# Shaping a minibinder for a Sphingopyxis DUF6265 protein

The target is a DUF6265 family protein from Sphingopyxis, possibly a single domain of it.

Target sequence: MRRAITLFTLALGVFGSAIPTQAASLTDLGFLAGNWTSNRSGFVIEENWSDAQAGVLVGMSRGVQSDMVRFLRFAIVEQSGDTVVMRFKRYRSDYSSWEKDGPSVMRLTKAESGLAVFEATDRASDVQRITYRVQPDGTIDVTADRTDEKGPYLVEFTLSRSR

The site lies mostly on beta strands, where aromatic and other nonpolar side chains sit among charged ones, many of them arginines. The binder is a helical miniprotein of 90 residues.

Starting binder: GVDEVLSIAKQLKDGKITLEEYGQKMQAESDKDPLDLLSGRYPKAYSDKALEIIDKLYKAQFNLENGKITAEEAKKILAELGKQADELMQ

Here is the predicted structure of the unmutated complex.
Amino acid sequence: MRRAITLFTLALGVFGSAIPTQAASLTDLGFLAGNWTSNRSGFVIEENWSDAQAGVLVGMSRGVQSDMVRFLRFAIVEQSGDTVVMRFKRYRSDYSSWEKDGPSVMRLTKAESGLAVFEATDRASDVQRITYRVQPDGTIDVTADRTDEKGPYLVEFTLSRSR
Amino acid sequence: GVDEVLSIAKQLKDGKITLEEYGQKMQAESDKDPLDLLSGRYPKAYSDKALEIIDKLYKAQFNLENGKITAEEAKKILAELGKQADELMQ
Repeated sequence: MRRAITLFTLALGVFGSAIPTQAASLTDLGFLAGNWTSNRSGFVIEENWSDAQAGVLVGMSRGVQSDMVRFLRFAIVEQSGDTVVMRFKRYRSDYSSWEKDGPSVMRLTKAESGLAVFEATDRASDVQRITYRVQPDGTIDVTADRTDEKGPYLVEFTLSRSR
Repeated sequence: GVDEVLSIAKQLKDGKITLEEYGQKMQAESDKDPLDLLSGRYPKAYSDKALEIIDKLYKAQFNLENGKITAEEAKKILAELGKQADELMQ
């Protein structure tokens, strides 16, 4: 929207809506808490998410294939005023990090009951969006919008509670 | 991704690389983000079959590295999996 108001919030070629429909809150992520697994043809993903304490929620993801750890991911989700920011690092099987210069950074841009959407703050990021969506059966569908030199692609998997 | 791993298996089956070169190339692929194996660039049926072959490729590599099978046994297993990879990629 172009606006011509002296008292304003506005502008010009800036992409995105002018105002979020509601302030982002860490409390909207409560559905993630717990222990989760996904298994697709022997590629196992485990995710463990804490409850929020002191404005911080932590998550860990581990990929296992053929009894070998293929990756680890550690995520910190932090409330900062009206925004929620996820920072994560991904580690190879030898524990070296894919992220060279600090964590990947994403903002919580949409949250509803059983829905959370994180979007990258850096257009050069290989992970542009992560969507968590609770299904009627209590599973969580995870969609990651990723990009590489061949262009955009999706990664999808479904998390079921481990217990 | 899945095509890169399947291609390495095909190269070994075709005699284009040695078992040592196969191990090096597979290690390099395993150092990439393995979530790319779940890529939606491919039909799900293709991806699921590819994941089954790739799981067996990694299992054979693990068994070879841990002395559960010999290099000769590994070559036979990997040649069969390379044939399956070739057929899937057709």

Every structure and binding outcome here is computed, and none is measured. Each candidate is compared with its parent, the best design so far. Residues belong to the binder unless marked as the target's.

## Helix 3 and its surroundings

Problem: Asp31, in helix 2, makes a backbone hydrogen bond to target Arg92. Loop residue Asp33 forms salt bridges with target Arg90 and Arg146 and rests on target Trp98, while Leu51, in helix 4, meets target Arg40 and Ser41. Is a candidate with Asp31Glu, Asp33Val and Leu51Ala predicted to outperform the parent?

Solution: No, it is predicted to underperform, and the parent stays. The model cannot place it reliably on the target. Losing the Asp33 salt bridges is a plausible cause, but the swaps cannot be judged separately.

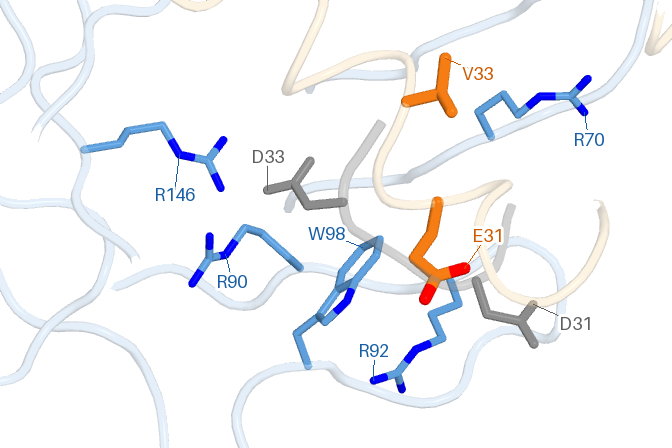
Asp31Glu and Asp33Val are laid onto the parent's pose near target Arg90, Arg92, Trp98 and Arg146, with old side chains gray, new ones orange and target residues blue. In every panel, a dashed line is a polar contact in that particular model; the description keeps to bonds found in a majority of the models.

Problem: Next to Asp31 and its backbone bond, loop residue Lys32 grazes target Trp98. Lys44, in helix 4, lies near the similarly charged target Arg40. Are Asp31Lys, Lys32Phe and Lys44Gly a predicted improvement?

Solution: No, they are a step backward in the model and are dropped. With no dependable pose, contacts cannot explain why, though glycine may destabilize helix 4.

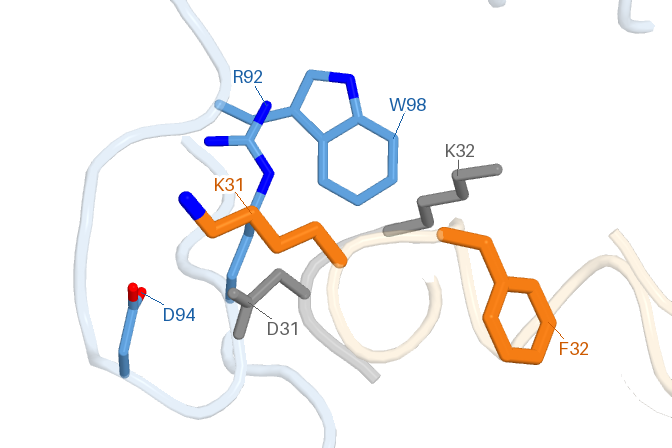
Asp31Lys and Lys32Phe appear with target Arg92, Asp94 and Trp98.

Problem: Glu4, in helix 1, pairs with target Lys150, and Leu35, in helix 3, lies against target Phe71. Loop residue Arg41 engages target Asp148, Gly151 and Tyr153. Following Glu4Pro, Leu35Lys and Arg41Gln, how does the candidate compare with the parent?

Solution: It is predicted to bind worse and is set aside. Its placement is uncertain, and any swap could contribute: proline can disturb a helix, lysine brings charge to a nonpolar contact, and glutamine cannot form a salt bridge.

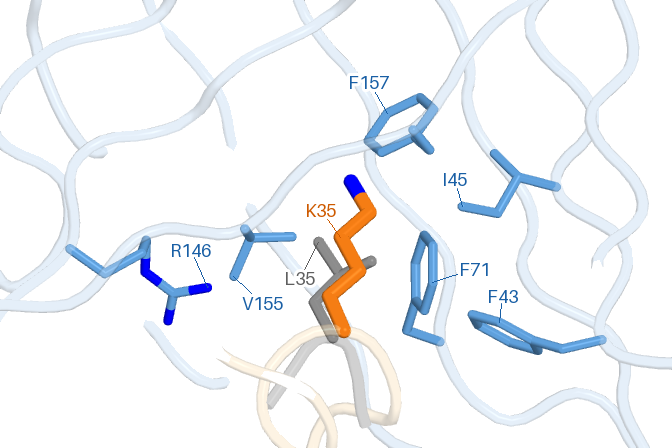
Leu35Lys is shown among target Phe43, Phe71, Arg146 and Val155.

Problem: Leu37, in helix 3, only brushes target Gln65. In the model, does Leu37Met tighten or loosen the complex?

Solution: Neither; modelled binding is about the same, so leucine stays. Methionine reaches target Phe43 and Tyr58 gains target Met68, but Pro34 loses target Trp98 and Asp36 nears the like charge of target Asp148. These shifts may cancel.

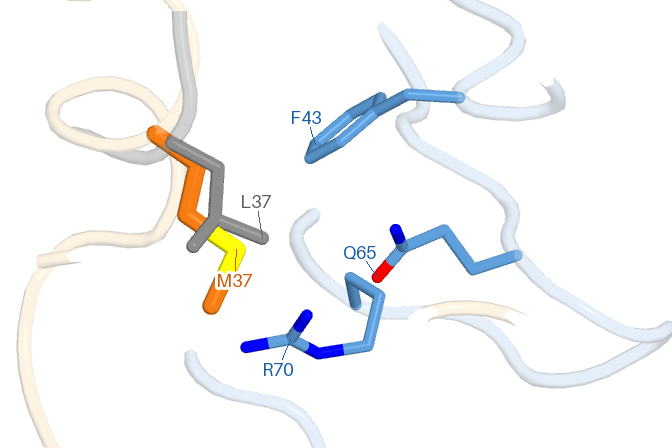
Leu37Met appears beside target Phe43, Gln65 and Arg70.

## The flanking helices

Problem: Glu4 has its salt bridge to target Lys150. In helix 4, Glu52 skims target Ser41 and Phe62 leans on target Met68. Is it correct to expect a candidate with Glu4Gly, Glu52Trp and Phe62Asp to outperform the parent?

Solution: No, it underperforms in the prediction and is discarded. None of the new residues holds a lasting contact. Asp3 takes over the bridge to target Lys150, while Asp36 loses its hydrogen bond to target Tyr153. Removing the ring at 62 may matter, but its share is unknown.

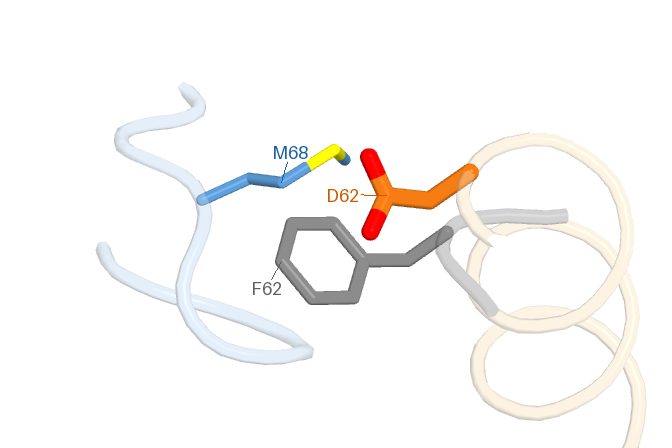
Phe62Asp is shown with target Met68.

Problem: Ser30, in helix 2, has no consistent contact with the target. Is Ser30Phe an improvement over the parent?

Solution: Yes, predicted binding improves, and Phe30 is carried forward. It settles against target Met68 and Arg70 and makes a backbone hydrogen bond to that arginine. Methionine and arginine both offer surfaces that suit an aromatic ring, and serine is probably too short to use them.

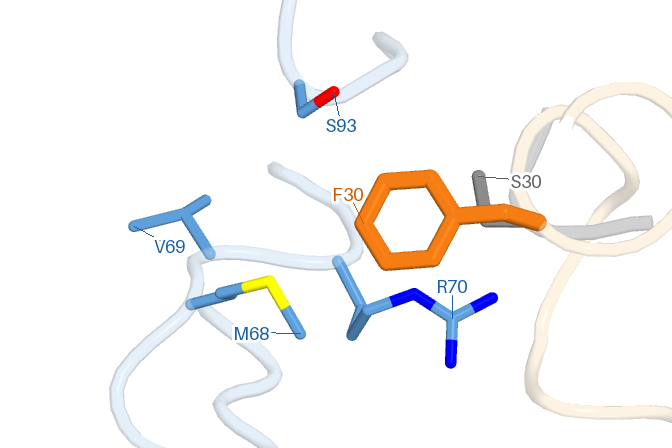
Ser30Phe appears with target Met68, Val69 and Arg70.

## Helix 3 and the loop after it

Problem: Arg41 forms a salt bridge with target Asp148, hydrogen-bonds to the backbone of target Gly151 and lies along target Tyr153. Following Arg41His, how does binding compare?

Solution: It is predicted to be worse, so arginine stays. Histidine hydrogen-bonds to target Asp148 and touches target Lys150 and Tyr153, but the salt bridge and the bond to the backbone disappear. A shorter, mostly neutral side chain seems a poor substitute for arginine's reach and charge.

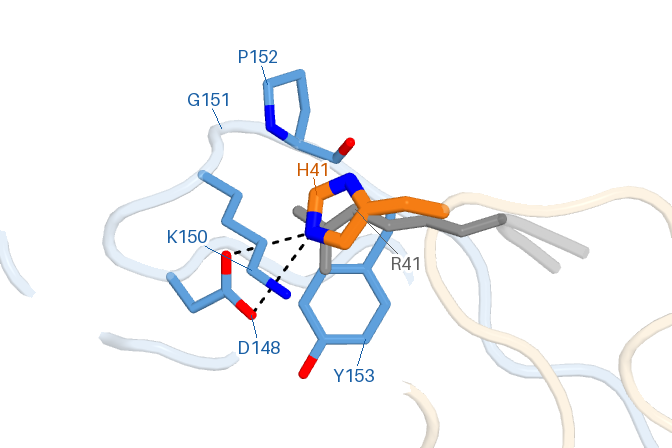
Arg41His is shown with target Asp148, Lys150, Gly151 and Tyr153.

Problem: Pro34, in helix 3, nestles among target Phe43, Arg70, Phe71 and Trp98. Does Pro34Tyr tighten or loosen the modelled complex?

Solution: It loosens the modelled complex greatly, and proline stays. Tyrosine keeps the other partners but loses target Trp98. The Phe30 backbone bond to target Arg70 and the Asp33 bridge to target Arg90 also vanish, suggesting that the larger ring displaces its neighbours.

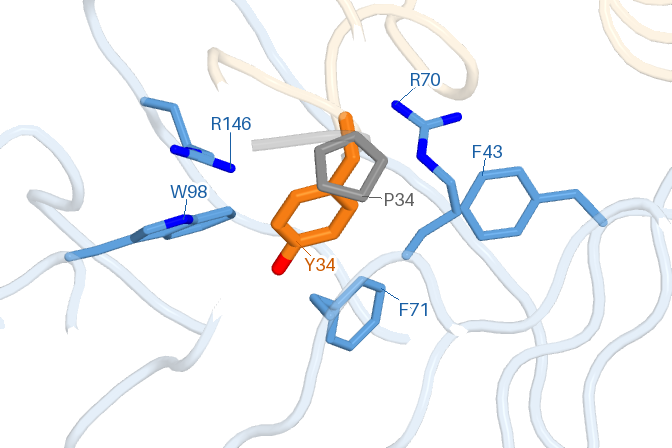
Pro34Tyr appears among target Phe43, Arg70, Phe71 and Trp98.

Problem: Gly40, in the loop, bonds backbone to backbone with target Leu154, a strand residue. Is Gly40Asp predicted to outperform the parent?

Solution: Yes, it does so in the model, and Asp40 joins Phe30 in the parent. It keeps the backbone pairing and adds hydrogen bonding and packing with target Leu154. Elsewhere, Asp36 gains packing with target Tyr153, Leu38 with target Phe43, and Lys44 with target Arg40. A side chain that accepts hydrogen bonds may help seat the loop along the strand.

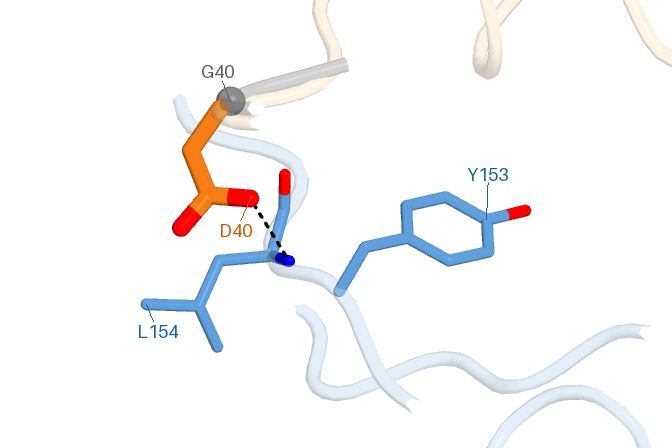
Gly40Asp is shown beside target Tyr153 and Leu154.

## Across helices 2, 3 and 4

Problem: Gly23, in helix 2, makes no sustained target contact. Is Gly23Lys an improvement?

Solution: No, predicted binding is on par, and glycine stays. Lysine finds no steady partner either, probably because this position lies outside the interface.

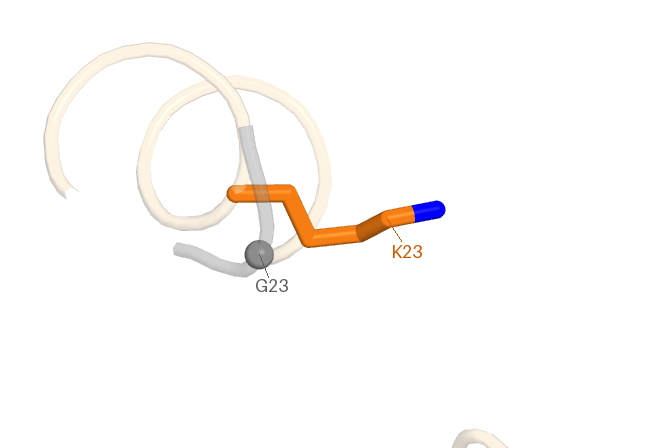
Gly23Lys is shown with no target residue near enough to draw.

Problem: In this parent, Asp31 makes backbone hydrogen bonds to target Arg92 and Trp98, Leu35 touches target Phe71, and Gln61, in helix 4, has no regular target partner. Following Asp31Lys, Leu35Val and Gln61His, how does the candidate compare?

Solution: It is predicted to bind better, and all three swaps are kept. Lys31 retains the backbone bonds and adds packing against target Arg92, Val35 still meets target Phe71, and His61 remains unengaged. The added packing or valine's smaller size could help, but neither is isolated. Asp31Lys also occurs in an earlier losing candidate, so its context appears to matter.

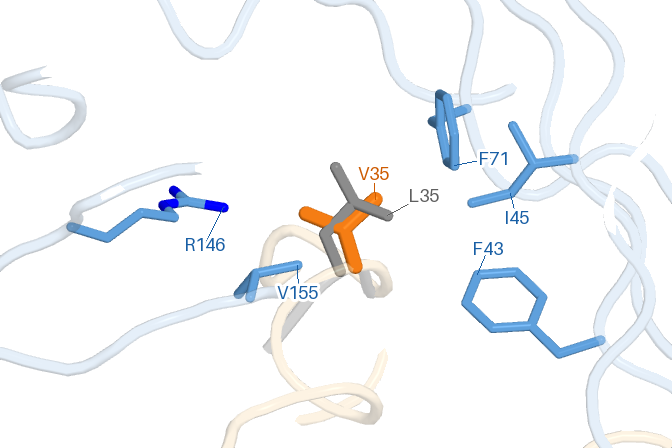
Leu35Val appears among target Phe43, Ile45, Phe71 and Val155.

Problem: Leu37 still makes only glancing contact with target Gln65. In the model, does Leu37Phe tighten or loosen the complex?

Solution: Neither; computed binding is essentially unchanged, and leucine stays. The ring merely skims target Gln65 and Arg70, although Leu38 gains a backbone pairing with target Glu156. As with methionine, this position seems to tolerate another nonpolar side chain without rewarding it.

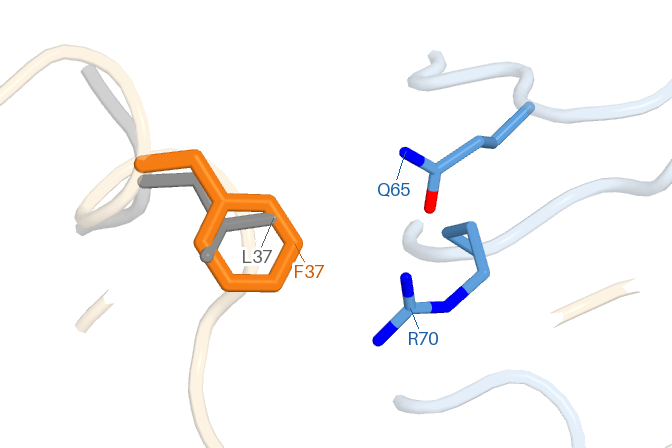
Leu37Phe is shown near target Gln65 and Arg70.

Problem: Lys31 contacts target Arg92 and Trp98, Val35 meets target Phe71, and Ser47, in helix 4, lightly touches target Arg40. Is a candidate with Lys31Asp, Val35Leu and Ser47Ala expected to outperform the parent?

Solution: No, it is expected to underperform, and the parent stands. Position 31 loses its packing with target Arg92, as does Lys44 with target Arg40, which Ala47 only grazes. Leu35 additionally reaches target Arg146 and Val155, so more contact need not mean a better fit. Because His61 remains, the result hints that Lys31, Val35 or both drive the earlier gain, though Ser47Ala clouds the comparison.

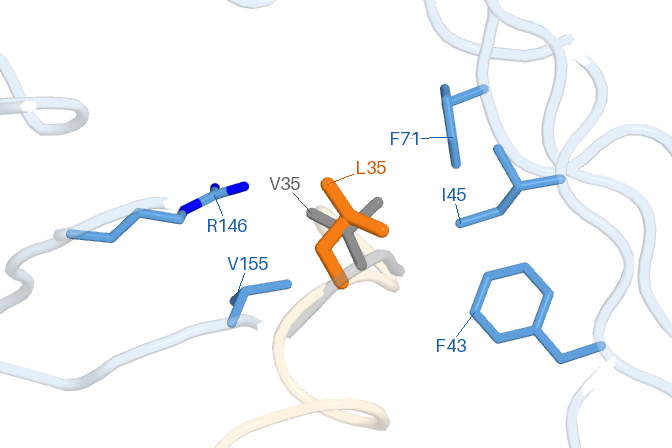
Val35Leu appears with target Phe71, Arg146 and Val155.

Problem: Pro34 remains surrounded by target Phe43, Arg70, Phe71 and Trp98. Is Pro34Trp an improvement?

Solution: No, it is a large step backward in predicted binding, and proline stays. No reliable pose emerges. Together with the tyrosine result, this suggests that the site lacks room for a large ring, or that helix 3 depends on proline's rigidity at its start.

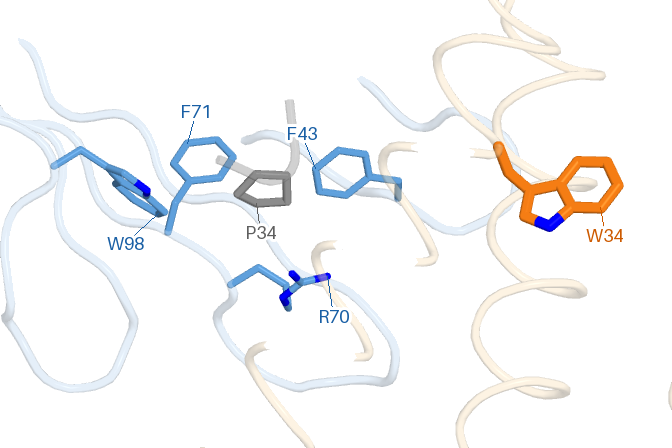
Pro34Trp is laid onto the parent's pose among target Phe43, Arg70, Phe71 and Trp98.

Problem: Glu52, in helix 4, just reaches target Ser41. Following Glu52Ala, how does binding compare?

Solution: It is predicted to be comparable, and glutamate stays. Alanine makes the same faint contact, so the charge probably contributes little here.

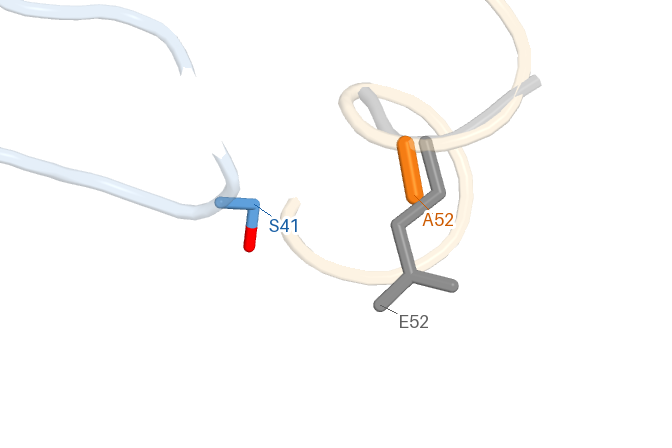
Glu52Ala is shown beside target Ser41.

## The whole interface

The best design carries Ser30Phe, Asp31Lys, Leu35Val, Gly40Asp and Gln61His. It is predicted to bind far better than the starting binder, and its interface is modelled with confidence.

Final binder: GVDEVLSIAKQLKDGKITLEEYGQKMQAEFKKDPVDLLSDRYPKAYSDKALEIIDKLYKAHFNLENGKITAEEAKKILAELGKQADELMQ

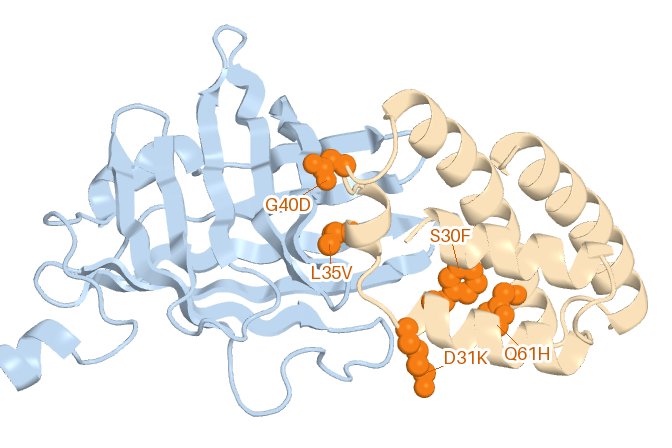
The final complex shows the target in pale blue and the binder in pale orange, with side chains that differ from the start as orange spheres.

The predictions favor a compact, nonpolar centre against the target's aromatic residues: proline at 34, with Val35 on target Phe71 and Leu38 on target Phe43 and Phe157. The clearest individual gains come from phenylalanine at 30, beside target Arg70, and aspartate at 40, along target Leu154. In the final model Phe30 keeps only its backbone bond, so packing may not fully explain its benefit. Lys31 and Val35 are favored only as part of a group.

Around this centre, the models favor complementary charges: Arg41 for target Asp148, Asp33 for target Arg90 and Arg146, Asp36 for target Arg146, Asp48 for target Arg40, and Glu4 for target Lys150. Of these, only Arg41 is tested alone. Helix 4 extends the interface, with Asp55 hydrogen-bonding to target Ser66 and the rings of Tyr58 and Phe62 covering target Met68.

The swaps tried alone at 23, 37 and 52 make little predicted difference. The predictions argue against bulky aromatics at 34, histidine at 41, and combinations that strip away existing salt bridges or put charge into nonpolar contacts.